Substitutions in a minibinder against the nucleoside-triphosphatase THEP1

This site on the nucleoside-triphosphatase THEP1 from Rhodobacterales poses a problem of mixed chemistry. Its helices and neighbouring loops place nonpolar side chains beside charged ones, mostly acidic, and a binder has to cover that surface without paying too dearly for the water it strips from polar groups.

Target sequence: MLGYVVSEGRGEGDRLIHAVAMQLRAAGLPLAGAVQTNEDRDPTRKCDMDLHILSGNDTVRISQDLGRLSRGCRLDPAGLERAVGIVAAALANRPALLIVNKFGKQEIDGRGFRPLIGEALAEGIPVLTAVNQGNVDAFLEFAADMAEQLPPDADAIMVWCRAHRQAA

Starting binder sequence: MSLKELRKKKKIVLRLTKELVKKFNGKPFKDKKAQKKFERELRRELRKNLEVESVLIKFRPNRVVVFVEFEEGQSVIVGVKN

Co-folded model of the target and the binder:
């Protein structure tokens, strides 16, 4: 089952998913996945995208800063592929839940975590993610009959996660 | 691939899967031999109708889950009840 929250893209989804992931991890659940962290953001940089890897203590930079040409946020494909590889390896250990902070542009385009989400769902591992409002239609074409919209409330999401981790 | 094209491909995956679930009359949920035959036939039907890169087929107690990756790099996942 794929649980998702809809956000307006102001970072609210990232914060909510991060908070839930930290609570579940503190409760001792074996997790796979990645959540975006904002706490180490360098205020002198125009774009920092870091993924905290939930199966360990790794943080992976998935943005690039070209220094003299800071024209907004640029994805570092090598960084993203590295994060995907780490999460894929953790998924093979059959975690209780896969958490992906966002089903975003990379996933909409068929890349990023999209294949891992499909594999996890097929293997019966529940998935939690967030989807920006503008991407909901494309997201549902990926997985509508396996997807369940969740309210943007940490307690409700925690109840959902605990209920579904036991169905495997 | 446009969203409209993806929607059309998803409908084909869903239809072919549903037709085979009906044809096999629930046997793949209880019998591994029937399960392998179902998988072989579904892969054949999918490749016949779509440009497929890979197919992952998994049986749950009351549904079959099919994850299809297309050659264009897009993918869909569907679940079909017994």
């Amino acid at each position: 089952m794929l649980g998702y929250v809809v956000s307006e893209g102001r970072g609210e989804g990232d914060r909510l998913i991060h908070a839930v992931a930290m609570q579940l991890r503190a409760a001792g659940l074996p997790l796979a996945g990645a959540v975006q962290t904002n706490e180490d953001r360098d205020p002198t940089r125009k774009c920092d995208m870091d993924l905290h890897i939930l199966s360990g203590n790794d943080t992976v930079r998935i943005s690039q800063d070209l220094g003299r040409l800071s024209r907004g946020c640029r994805l570092d494909p090598a960084g993203l592929e590295r994060a995907v590889g780490i999460v894929a390896a953790a998924l093979a250990n059959r975690p209780a839940l896969l958490i992906v902070n966002k089903f975003g542009k990379q996933e909409i385009d068929g890349r990023g975590f999209r294949p891992l989400i499909g594999e996890a769902l097929a293997e019966g591992i529940p998935v939690l993610t967030a989807v920006n409002q503008g991407n909901v239609d494309a997201f549902l074409e990926f997985a509508a009959d396996m997807a369940e919209q969740l309210p943007p409330d940490a307690d409700a999401i925690m109840v959902w996660c605990r209920a579904h981790r036991q169905a495997a | 691939m446009s969203l409209k094209e993806l929607r059309k491909k998803k409908k084909i995956v869903l239809r072919l899967t549903k037709e085979l679930v009906k044809k096999f009359n629930g046997k793949p949920f209880k019998d591994k031999k029937a399960q392998k035959k179902f998988e072989r036939e579904l892969r054949r039907e999918l490749r016949k109708n779509l440009e497929v890169e890979s197919v992952l087929i998994k049986f749950r107690p009351n549904r079959v889950v099919v994850f299809v990756e297309f050659e264009e790099g897009q993918s869909v996942i569907v679940g079909v009840k017994n």

Every structure and every effect on binding described here is computed by a predictive model, and none is measured.

The binder has 82 residues, so any residue numbered above 100 belongs to the target. At the start, the binder's first helix lies against the target around E141, while its three strands cover the region from R114 to E123 and reach F142 and M146. Each mutant is made from the incumbent, the best design so far, and compared with it. Substitutions carry forward only when the mutant becomes the incumbent.

Of the starting design and its F67T mutant, the better predicted binder is the starting design, by far. F67, on the second strand, lies against target P115, G118 and E119, whereas the threonine mutant cannot be placed on the target with confidence. A glycine leaves room on a helix surface for a broad ring, and a small polar side chain probably cannot fill it.

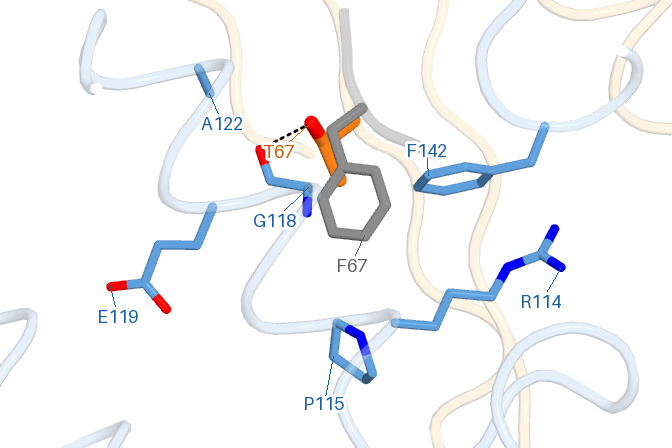
F67T near target P115, G118 and E119, with the old side chain in gray, the new one in orange and target residues in blue. These views use one predicted model apiece and draw its polar contacts as dashes; the text follows the consensus of the predictions, so the two can differ.

L6Y has as its predicted consequence a large loss in complex formation. L6, in the first helix, rests against target E141, and with tyrosine there the model finds no reliable arrangement of the two proteins. The larger, stiffer side chain may crowd the space between them.

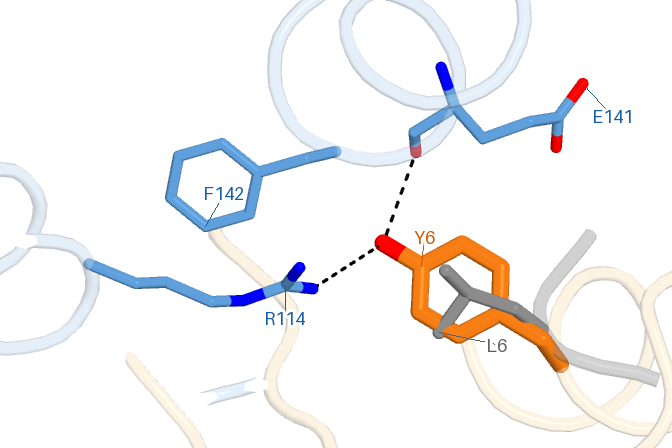
L6Y beside target R114, E141 and F142.

Given L3V and L56V together, the model expects greatly diminished binding. L3 touches target D137, A138 and E141, but V3 reaches only A138. On the first strand, L56 meets E119 and A122, while V56 merely grazes A122. Valine seems too short at both positions, though their shares of the loss cannot be separated.

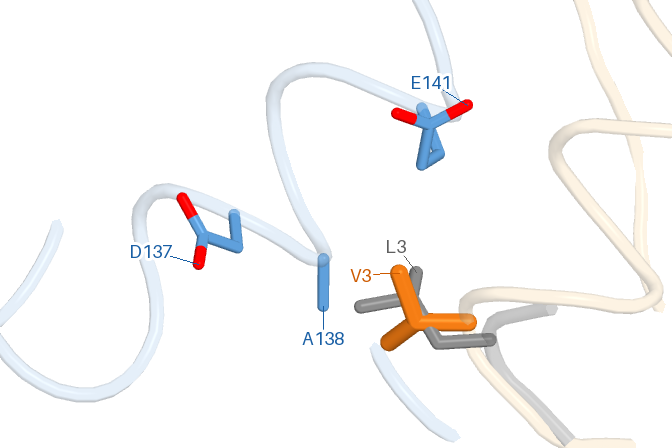
L3V with target D137, A138 and E141.

Between the incumbent and the double mutant Q74G and S75A, the prediction strongly prefers the incumbent. On the third strand, Q74 hydrogen-bonds to target R114 and the backbone of I108, and S75 bonds to R114 through both backbone and side chain. The mutant has no dependable placement, plausibly because neither new residue has a polar side chain to offer the arginine.

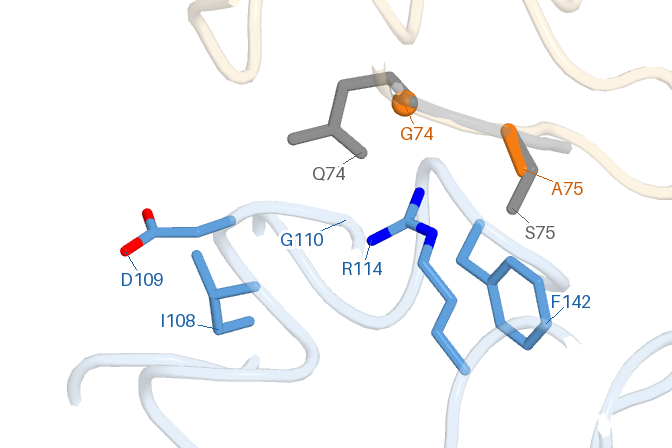
Q74G and S75A, laid onto the earlier design's pose, near target I108 and R114.

Pairing L6Y with S75D brings a large computed loss. The model no longer settles on a complex, so the contacts of L6 with target E141 and of S75 with R114 cannot be followed. Aspartate could in principle pair with arginine, but L6Y is so damaging alone that this mutant says little about S75D.

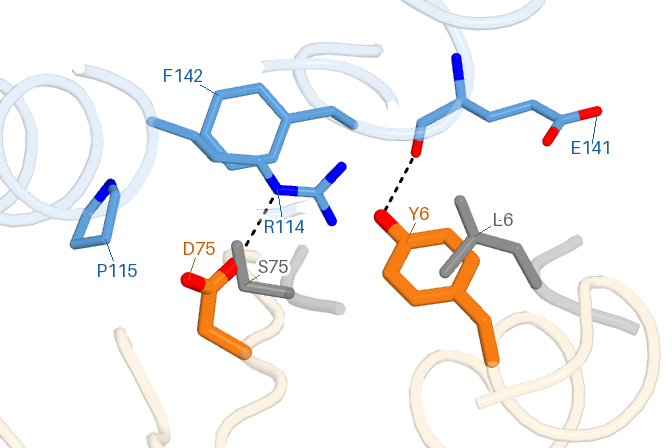
S75D and L6Y with target R114, P115, E141 and F142.

With K10N, binding is expected to improve, and this mutant becomes the incumbent. K10, in the first helix, lies against target E141 and hydrogen-bonds to the backbone of L140. N10 bonds to the backbone of E141 instead. A short amide may make such a bond at less cost in flexibility than a long lysine, which had no salt bridge here to lose.

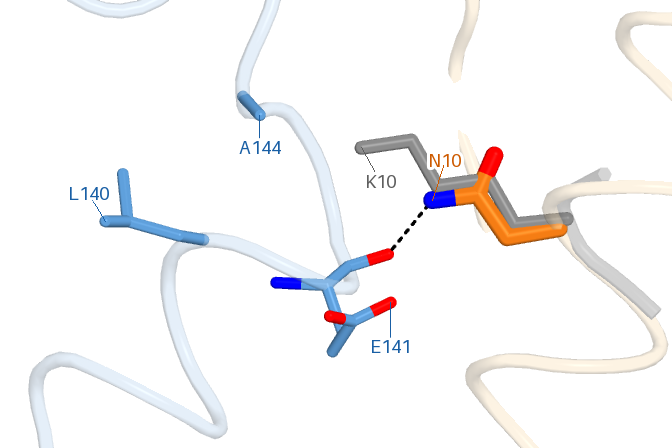
K10N beside target L140, E141 and A144.

Set against the S75G mutant, the incumbent is much the better predicted binder. S75 hydrogen-bonds to target R114, and with glycine the binder's position becomes uncertain. Glycine removes the hydroxyl and can also loosen a strand, so either effect could undermine the hold on R114.

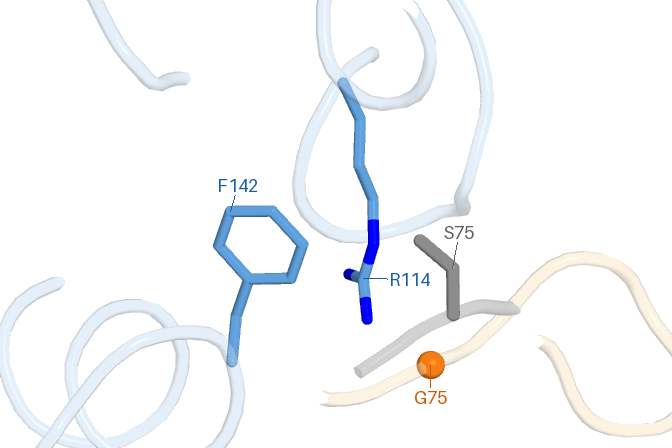
S75G with target R114 and F142.

For I77V, the modelled consequence is a gain, and the substitution joins N10 in the incumbent. I77, on the third strand, contacts target G118, L121, A122, F142, A143 and M146. Valine keeps L121, F142 and A143, along with the backbone-to-backbone hydrogen bond to F142. The reduced contact does not itself explain the gain, although a smaller β-branched residue may let the strand sit more comfortably.

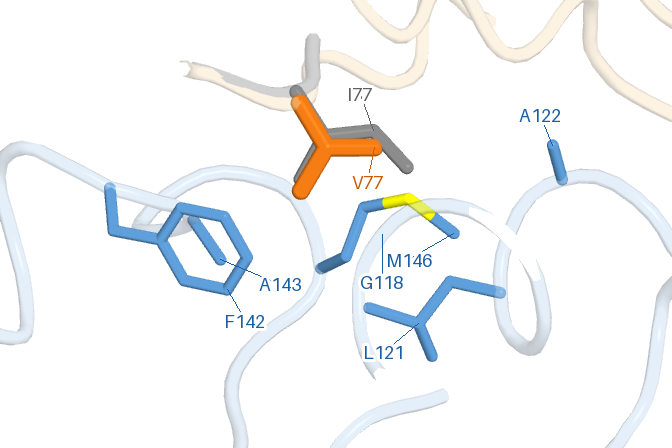
I77V among target G118, L121, A122, F142, A143 and M146.

Given L3R and F67L, predicted binding falls sharply. R3 leaves the leucine's patch at target D137, A138 and E141 to lie against I108 and form a salt bridge with D109, close to the like charge of K105. L67 keeps G118 and E119 but loses P115. The binder appears to shift: Q74 and V77 gain contacts, while L6 loses E141 and L56 loses E119 and A122. The new salt bridge apparently cannot compensate, and neither substitution can be blamed alone.

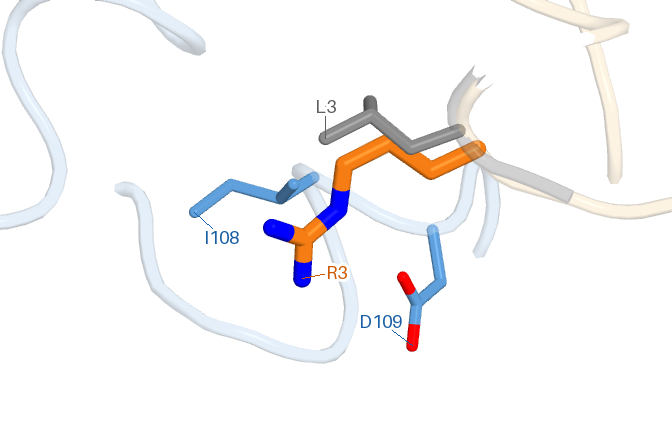
L3R near target I108 and D109, with the old binder laid onto the new pose.

Of the incumbent and the R60S mutant, the model favors the incumbent by a wide margin. R60, on the first strand, by now only brushes target A122, E123 and G124. S60 makes no lasting contact, while V77 picks up M146. These small changes do not account for so large a loss, though removing a positive charge near an acidic surface, or simply shortening the side chain, may contribute.

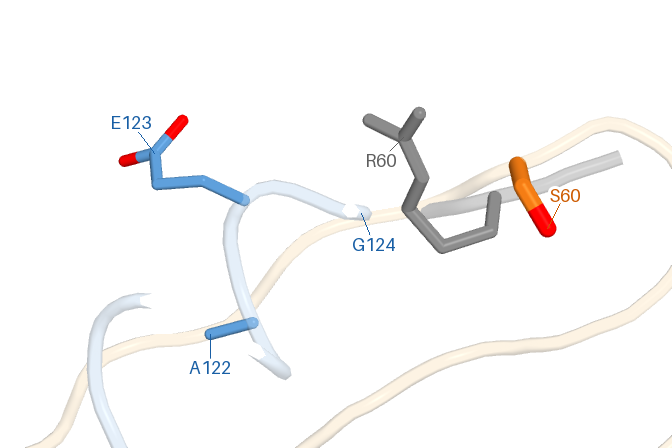
R60S beside target A122, E123 and G124.

V77N leads to a large predicted loss in complex formation. V77 sits against target L121, F142 and A143, and the mutant yields no trustworthy complex. Asparagine is close to valine in size, so the likely trouble is a polar amide in nonpolar surroundings, perhaps along with its weaker preference for strands.

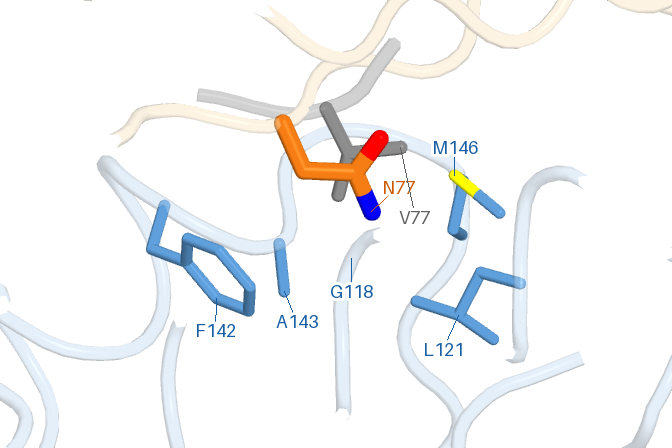
V77N among target L121, F142, A143 and M146.

With Q74L, the model expects diminished binding. Glutamine's hydrogen bonds to target R114 and the I108 backbone give way to a simple contact between leucine and D109. The two side chains have similar bulk, which suggests that the polar amide is what this position needs.

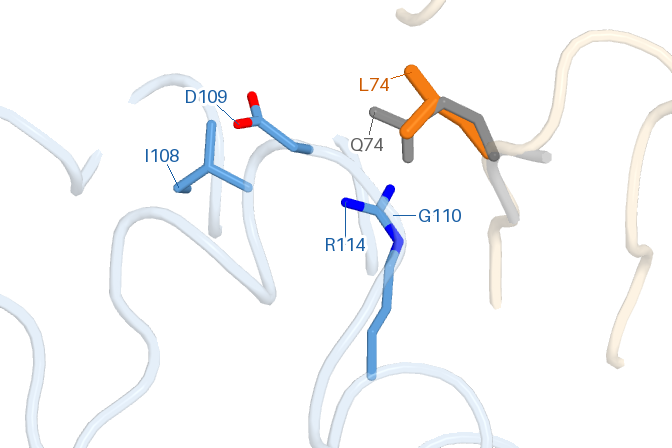
Q74L with target I108, D109, G110 and R114.

Between the incumbent and the double mutant N10R and R60H, the better predicted binder is the mutant, and both substitutions carry forward alongside V77. R10 trades asparagine's backbone hydrogen bond for a place along target E141 and salt bridges to E141 and D145. H60 hydrogen-bonds to the backbone of A122 and leans on E123, where arginine made only glancing contact. A guanidinium group suits neighbouring carboxylates, and a compact ring may fit the end of the target helix, but the gain belongs to the pair.

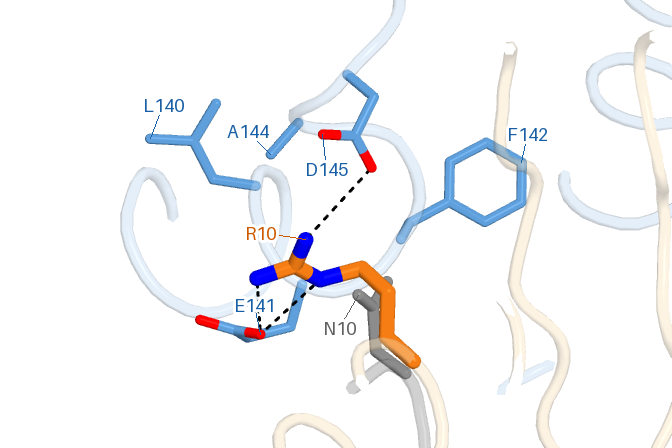
N10R with target E141, D145 and their neighbours.

The computed result of L6A with R10E is a large loss. In the incumbent, both positions touch target E141 and R10 pairs with E141 and D145, whereas the mutant has no well-defined docking. Glutamate would probably be repelled by those acids, and alanine offers less surface than leucine. Either change could be responsible.

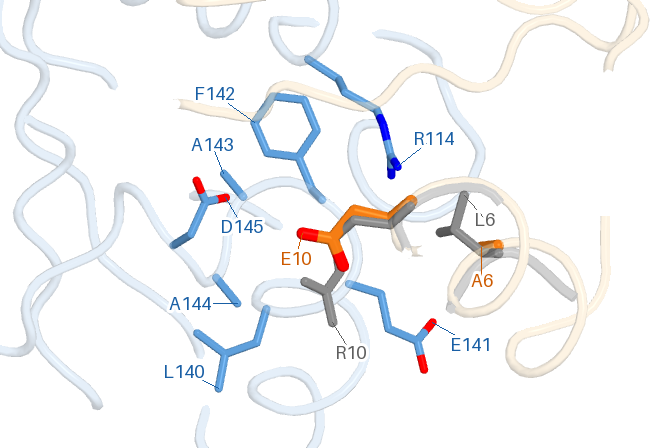
R10E and L6A near target E141, F142 and D145.

Given R7Q and K58D, binding is expected to be much weaker. R7 forms a salt bridge with target E141, and K58 forms one with E123 while also touching A122. The model cannot position the mutant reliably. Neutralizing one positive charge and reversing another likely costs attraction to the acidic surface, although the two effects are not separated.

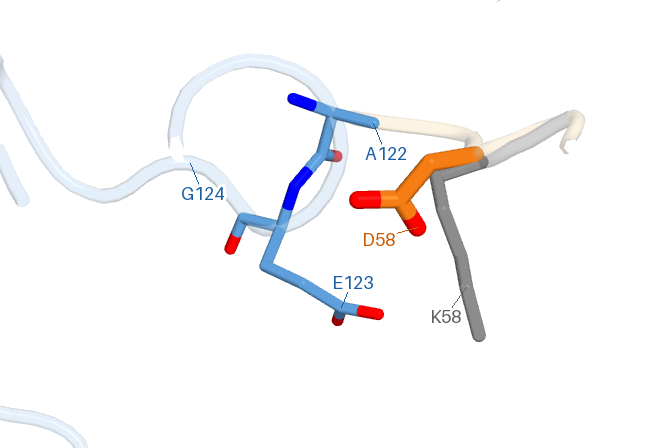
K58D, laid onto the earlier design's pose, beside target A122, E123 and G124.

Of the incumbent and the K37E mutant, neither is the better predicted binder, and the incumbent stays. Position 37 lies in the binder's second helix and has no persistent contact with the target as either lysine or glutamate. A charge reversal seems to be tolerated here because it is away from the interface.

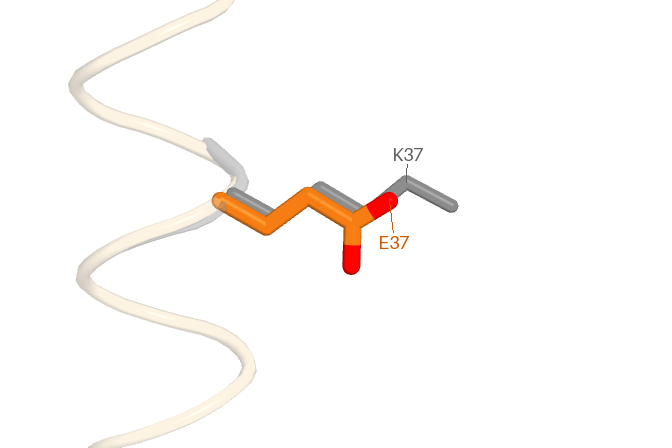
K37E, with no target residue close enough to be drawn.

Q74G on its own produces a predicted loss. G74 only skims target R114, and glutamine's hydrogen bonds to R114 and the I108 backbone are gone. As with leucine at this position, the missing amide is the likely cause.

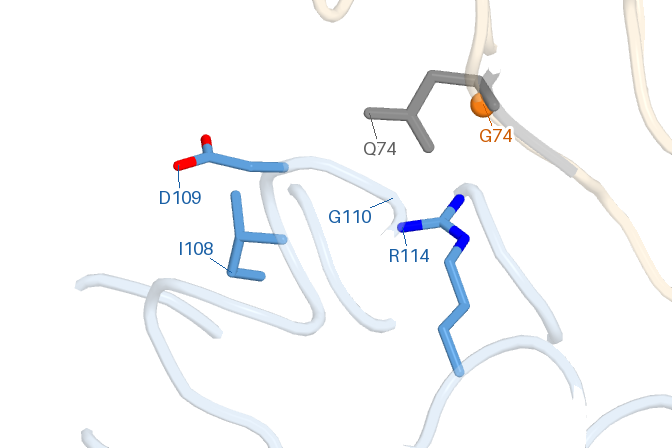
Q74G with target I108, D109, G110 and R114.

With L50P, the model expects essentially unaltered binding, and the incumbent is kept. Neither leucine nor proline at this binder position stays in touch with the target. It lies in a loop, where proline's restricted backbone is often easier to accommodate than within a helix or strand.

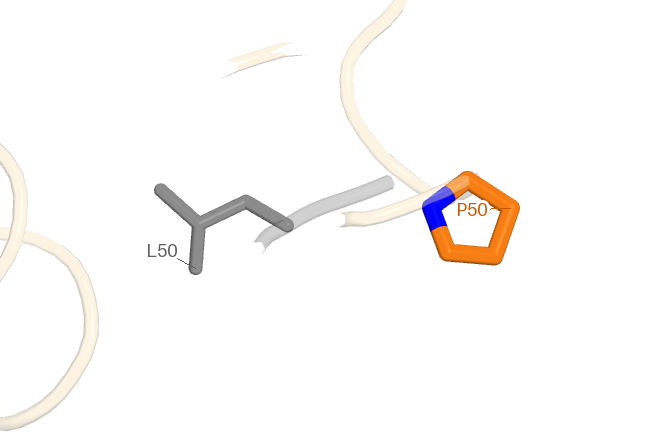
L50P, with the old binder laid onto the new pose and no target residue near enough to be drawn.

The best design of the series differs from the start by K10R, R60H and I77V. It is predicted to bind far better than the start, and its interface is modelled with confidence.

Final binder sequence: MSLKELRKKRKIVLRLTKELVKKFNGKPFKDKKAQKKFERELRRELRKNLEVESVLIKFHPNRVVVFVEFEEGQSVVVGVKN

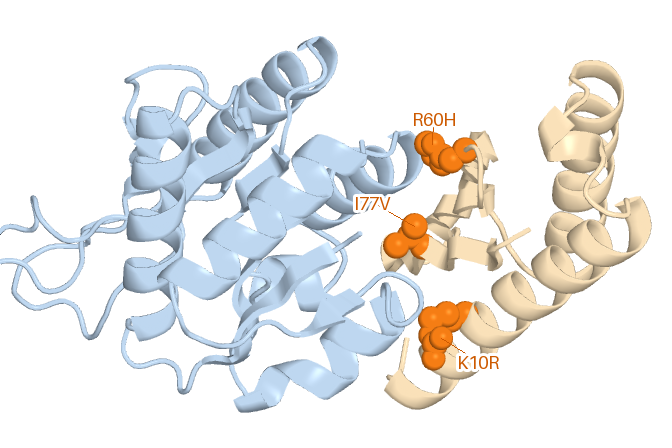
The whole final complex, with the target in pale blue, the binder in pale orange and the side chains that differ from the start as orange spheres.

Against this target, the predictions favor a nonpolar centre on the binder's strands. That means an aromatic F67 over target P115, G118 and E119, L56 and V65 around A122, and a compact hydrophobic residue at 77, where valine outdoes isoleucine and the backbone bonds to F142. In the first helix, they favor leucines at 3 and 6 against the target helix that carries E141.

Around that centre, the predictions favor positive side chains facing the target's acids: R7 at E141, R10 between E141 and D145, and K58 at E123. They also favor hydrogen-bonding side chains, with Q74 and S75 at target R114 and H60 at the A122 backbone, though R10 and H60 are supported only as a pair. The changes to avoid are a small polar residue at 60, 67 or 77, tyrosine at 6, and removal of the polar group at 74 or 75. On the evidence of double mutants, it is also best to avoid shortening the interface leucines or placing acids opposite the target's acids. Binder positions 37 and 50, outside the interface, tolerate the substitutions tried.